# Shaping a nanobody against a Sphingomonas aspartate carbamoyltransferase

Target, aspartate carbamoyltransferase from Sphingomonas sp. 28-62-11 (possibly a single domain): MGFDLDRTLHTFAPKRDGGVLTVTSRDGDARQVESVRGHLEYQAKAFSGGDWANPVQIHGADMPGLAELMAARGKLTVTYRPIARGGKITFVTANTKINAALHQWFEAQNSDHGKHAGH

Starting nanobody, numbered sequentially like the target: QVQLVESGGGLVQAGGSLRLSCAASGFTNSWIIMYWYRQAPGKEREWVAAIVLANGRTEYADSVKGRFTISRDNAKNTVYLQMNSLKPEDTAVYYCYVPDDDEYWGQGTQVTVSA

Nothing was measured: every structure and outcome here was computed.

## Round 1: I33V and R57N

The binder's I33, in CDR1, rested against the target's T11, and R57, in CDR2, against the target's H113. The bottom line on I33V with R57N was poorer predicted binding, so the starting design remained the incumbent. No dependable pose emerged. Shortening both side chains may have cost packing, but their effects could not be separated.

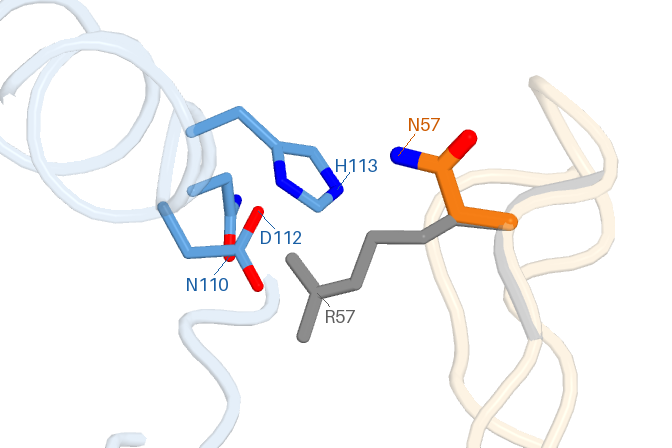
R57N near target N110, D112 and H113, laid onto the earlier pose, with the old side chain gray, the new one orange and target residues blue. Only one of the repeated predictions is pictured each time, with dashes for its possible hydrogen bonds; a bond that most other predictions lack is treated as absent in the text.

## Round 2: V52I and P99V

In CDR2, V52 had no lasting target contact, while P99 in CDR3 touched the target's T22. The binder with V52I and P99V was predicted to far outbind the incumbent and replaced it.

I52 reached the target's L9 and T11, and V99 met both T22 and I83. Binder E59 gained a salt bridge to target R26, although backbone hydrogen bonds from binder R45 and D101 to target R85 and R81, respectively, disappeared. Branched nonpolar side chains probably suited these strand surfaces, where even threonine offers a methyl group to pack against.

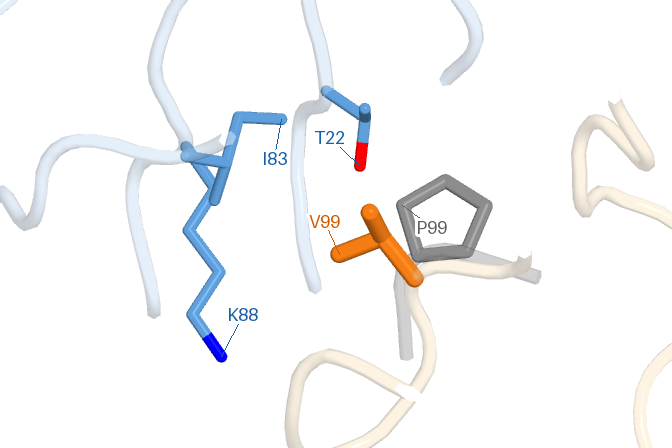
P99V with target T22, I83 and K88.

## Round 3: N29S and S30D

In CDR1, N29 lay against the target's A13 and P14 and hydrogen-bonded to the P14 backbone; S30 had no steady partner. Introduced together, N29S and S30D improved predicted binding, and both were carried forward.

S29 still touched P14 but lacked the hydrogen bond, D30 found no partner, and binder V99 gained contact with target K88. These contacts did not readily explain the gain.

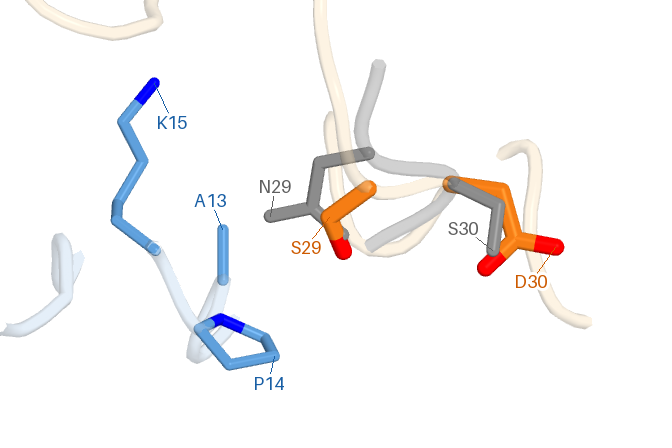
N29S and S30D with target A13, P14 and K15.

## Round 4: T28I and I52V

The binder's T28 only grazed the target's P14 and K15, whereas I52 sat against L9 and T11. If T28I and I52V were made, the prediction went, binding would be compromised, so the incumbent stayed.

I28 found nothing to hold, and V52 kept T11 but lost L9. As round 2 also suggested, isoleucine's extra carbon probably helped at position 52, though T28I may have contributed to the decline.

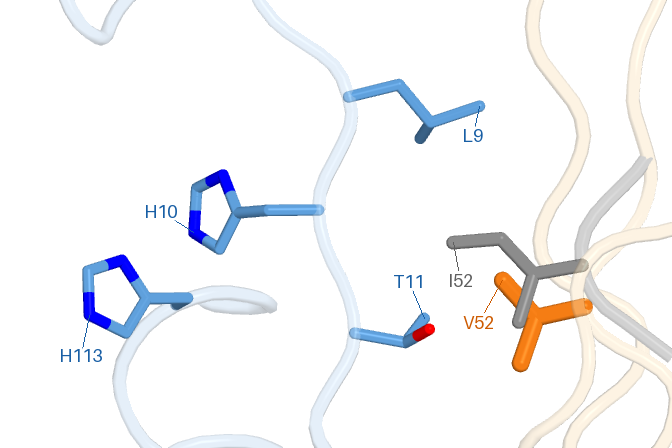
I52V with target L9, H10, T11 and H113.

## Round 5: S29L and R57P

The binder's S29 touched target P14, and R57 lay against target A117, near the like charge of target R26. Upon S29L and R57P, the complex was predicted to form far less readily, and both were dropped.

The binder could not be reliably placed. Leucine may have been too bulky beside P14, or proline may have strained the CDR2 backbone.

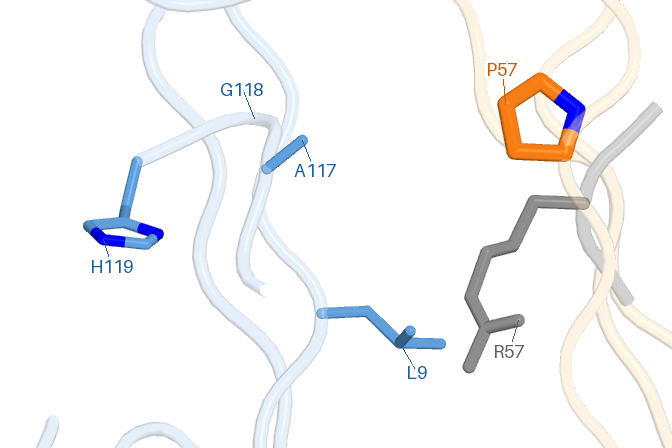
R57P with target L9, A117, G118 and H119.

## Round 6: R57L and E59A

The binder's R57 still sat by target A117 and R26, while E59 packed against target L9 and R26 and formed a salt bridge with the latter. For R57L with E59A, the bottom line was much poorer predicted binding, leaving the incumbent in place.

No convincing pose resulted. Any relief from removing the positive charge at 57 was perhaps outweighed by losing the glutamate that paired with R26.

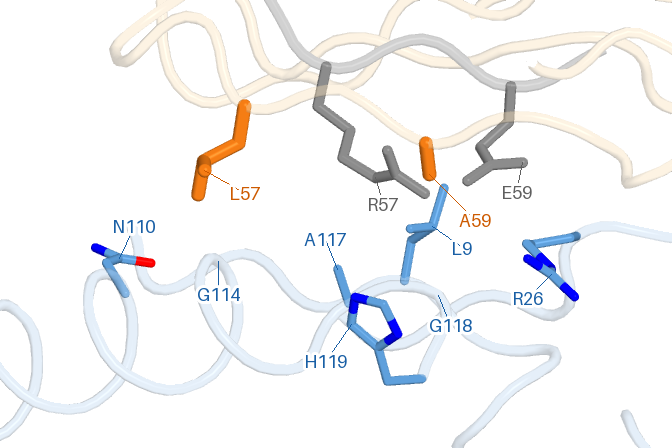
R57L and E59A with target L9, R26, N110, G114, A117, G118 and H119.

## Round 7: W31T and E59T

In CDR1, W31 spanned the target's A13, P14 and N110, and E59 paired with target R26. The binder with W31T and E59T fell far short of the incumbent in predicted binding and was set aside.

Its placement was uncertain. Threonine offers neither tryptophan's broad ring nor glutamate's charge and reach, so either loss could have been responsible.

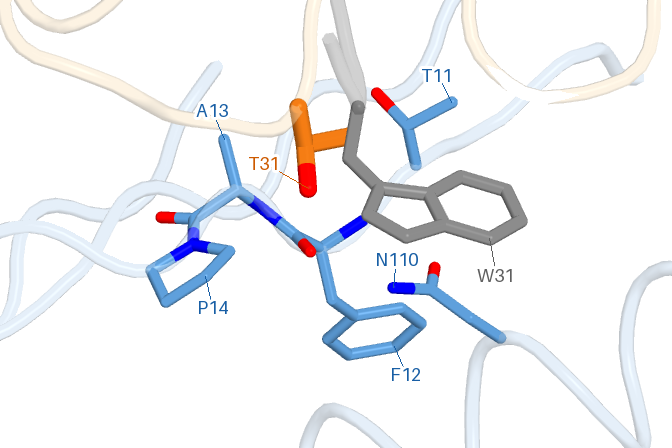
W31T, laid onto the earlier pose, with target T11, F12, A13, P14 and N110.

## Round 8: I32Q and V99I

The binder's I32 brushed target T11 and A13, while V99 nestled among target T22, I83 and K88. Introduced into this binder, I32Q and V99I were a major setback for predicted binding; neither was kept.

Q32 only skimmed A13, and I99 retained just I83, although binder W31 gained target T11. The larger residue at 99 thus touched less, suggesting a site that fitted valine closely. A polar residue at 32 may also have unsettled CDR1.

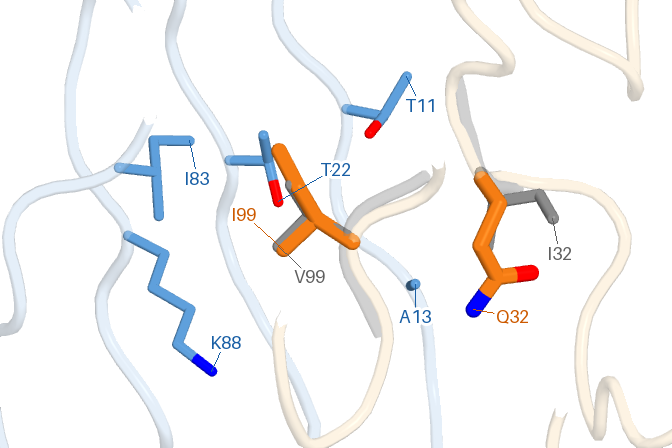
V99I and I32Q with target T11, A13, T22, I83 and K88.

## Round 9: R57Q and Y97R

The binder's R57 bordered target A117 and R26, and Y97 in CDR3 lay against target A84 and hydrogen-bonded to its backbone. With R57Q and Y97R, binding would be severely compromised according to the prediction, so the incumbent stood.

No credible complex appeared. Besides the change at 57, replacing an aromatic ring with a positive charge near the target's R85 could have been costly.

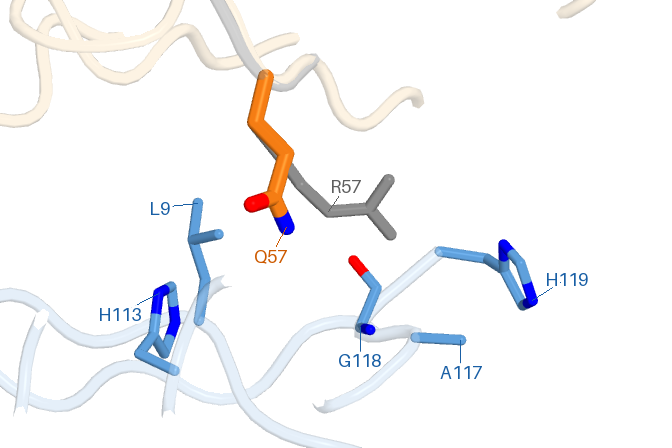
R57Q, laid onto the earlier pose, with target L9, H113, A117, G118 and H119.

## Round 10: Y97F and D101A

The binder's Y97 engaged target A84, and D101 made a backbone hydrogen bond to target K88. Upon Y97F and D101A, the modelled complex formed much less readily, and the pair was discarded.

The pose shifted: F97 moved against target R85, A101 had no steady contact, and binder I52 and V99 lost target L9 and T22, respectively. Phenylalanine lacks tyrosine's hydroxyl, which may have fixed the binder's position at A84, though D101A could also have disturbed CDR3.

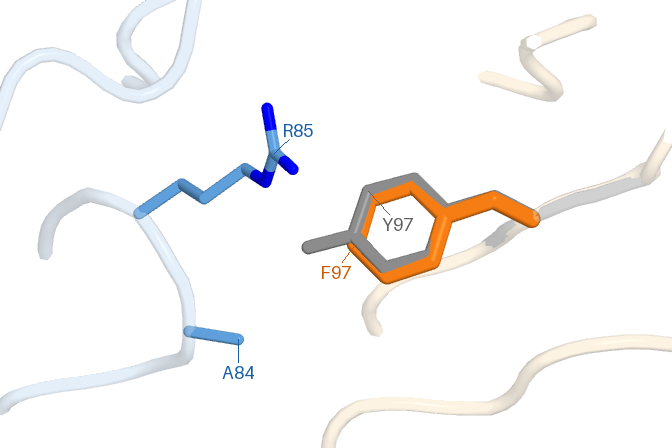
Y97F with target A84 and R85, the old binder laid onto the new pose.

## Round 11: T28I and W31L

The binder's T28 lightly touched target P14 and K15, and W31 covered target A13, P14 and N110. The bottom line on T28I with W31L was far poorer predicted binding, and the incumbent remained.

No trustworthy pose was found. T28I had been part of a milder decline in round 4, which cast suspicion on W31L: being hydrophobic may not have sufficed without a broad, flat ring.

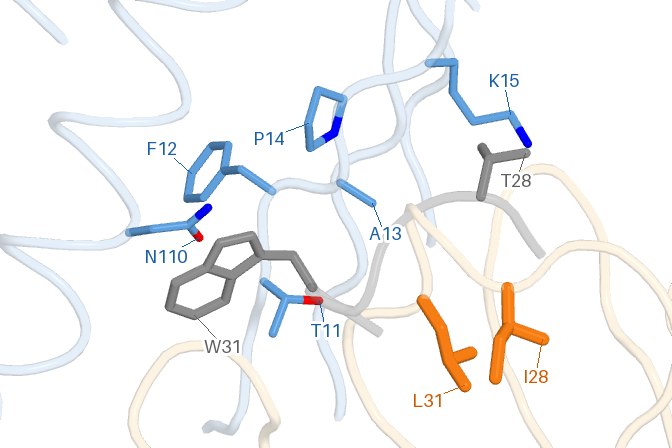
W31L and T28I, laid onto the earlier pose, with target T11, F12, A13, P14, K15 and N110.

## Round 12: I32F and D102T

Both binder residues were peripheral, I32 grazing target T11 and A13, and D102 grazing target K88. The binder with I32F and D102T was predicted to underperform the incumbent and was not retained.

F32 settled against A13, T102 stayed marginal, and binder D100 gained a backbone hydrogen bond to K88, but binder V99 lost target T22. That loss, or removing a negative charge near K88, may have outweighed the new contacts.

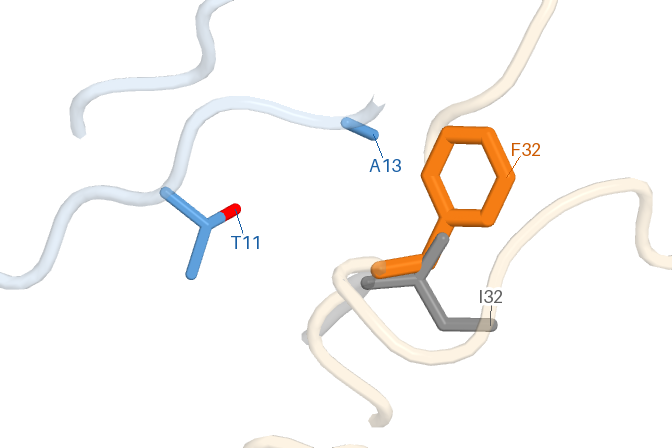
I32F with target T11 and A13.

## Round 13: S29N and I33P

The binder's S29 touched target P14, and I33 lay along target L9, H10 and T11. Introduced together, S29N and I33P improved predicted binding, making this variant the incumbent.

N29 restored the hydrogen bond to the P14 backbone, and P33 kept L9 and T11. In the framework, Y37 gained packing and a hydrogen bond at target A84, and W47 gained target L9, while binder E59 lost its packing on L9 and R26. Proline may have stiffened CDR1 in a useful shape. Asparagine could not be credited alone, especially since round 3 had improved while removing it.

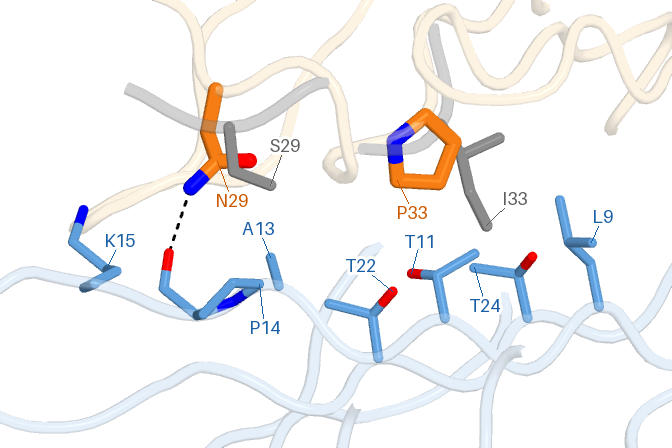
I33P and S29N with target L9, T11, A13, P14, K15, T22 and T24.

## Round 14: N29S and V99I

The binder's N29 hydrogen-bonded to the backbone of target P14, and V99 sat against target T22 and I83. If N29S and V99I were made, binding would be expected to suffer badly, so neither was adopted.

The pose became unreliable. Serine at 29 had been tolerated earlier, whereas isoleucine at 99 had now appeared in two large declines, making crowding there the likelier cause.

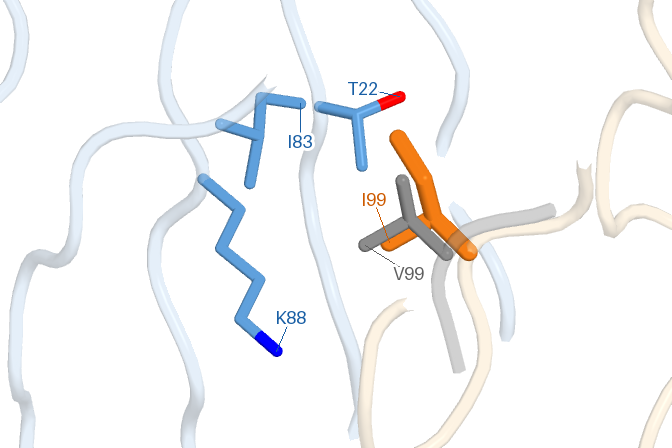
V99I with target T22, I83 and K88.

## Round 15: T58H and Y97V

The binder's T58 had no steady partner, while Y97 packed and hydrogen-bonded at target A84. Upon T58H and Y97V, the complex was computed to form far less readily, and the incumbent held.

H58 grazed target G118, V97 made no lasting contact, and the pose shifted. Binder Y37 traded its hydrogen bond to target A84 for bonds to R26 and R85, and binder N29 lost its bond to target P14. As in round 10, removing the tyrosine probably released an anchor.

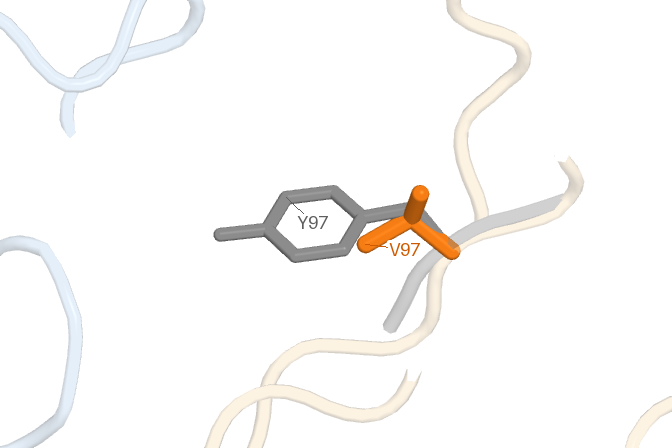
Y97V, with the old binder laid onto the new pose and no target residue close enough to draw.

## Round 16: R57E and E103F

The binder's R57 now touched target L9, and E103 lay against target I83 and hydrogen-bonded to the A84 backbone. The bottom line on R57E with E103F was much poorer predicted binding, and both were rejected.

No well-defined pose emerged. Phenylalanine could not supply glutamate's side-chain hydrogen bonding, and arginine's long chain may have mattered at 57, where every replacement, always paired with another substitution, had left the pose uncertain.

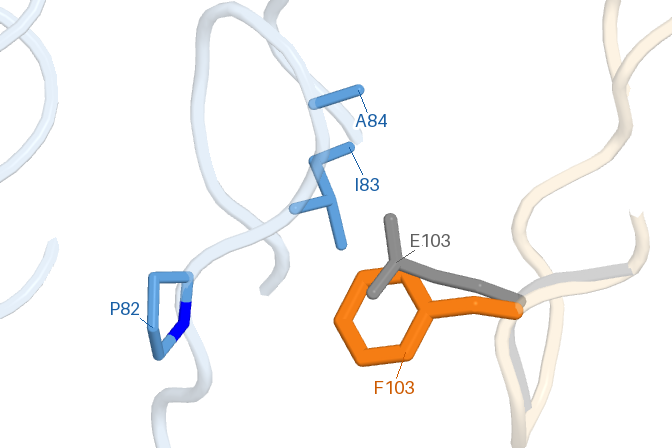
E103F, laid onto the earlier pose, with target P82, I83 and A84.

## What the target wants from a binder

The best design came from round 13 and carried S30D, I33P, V52I and P99V. Its interface was modelled with confidence, and its predicted binding was far better than the starting design's.

Final sequence: QVQLVESGGGLVQAGGSLRLSCAASGFTNDWIPMYWYRQAPGKEREWVAAIILANGRTEYADSVKGRFTISRDNAKNTVYLQMNSLKPEDTAVYYCYVVDDDEYWGQGTQVTVSA

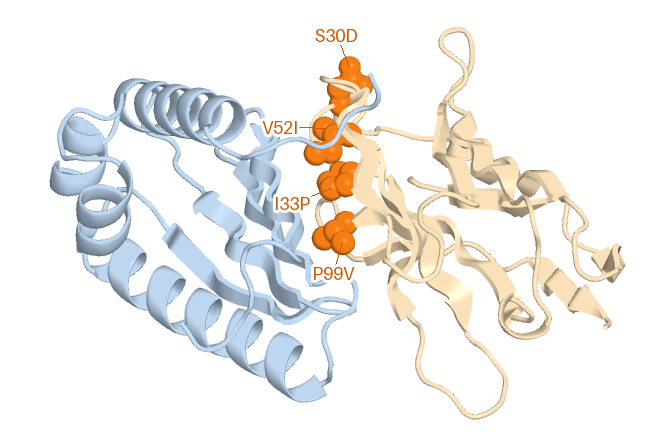
The final complex, target pale blue and binder pale orange, with side chains that differ from the start as orange spheres.

The predictions favored closely fitted nonpolar side chains on the target's strands: binder P33 and I52 around target L9 and T11, and V99 against target T22 and I83. They also favored keeping aromatics, with binder W31 over target A13, P14 and N110, and Y97 at the A84 backbone, supported by Y35, Y37 and W47. Acidic binder residues met the target's basic ones, E59 pairing with R26, D62 with R7 and D100 with K15.

Since substitutions came in pairs, individual preferences remained inferences. On that footing, the predictions favored a small polar residue at binder position 29, and argued against shrinking W31 or I52, enlarging V99, removing the charge of E59, or replacing R57 or Y97.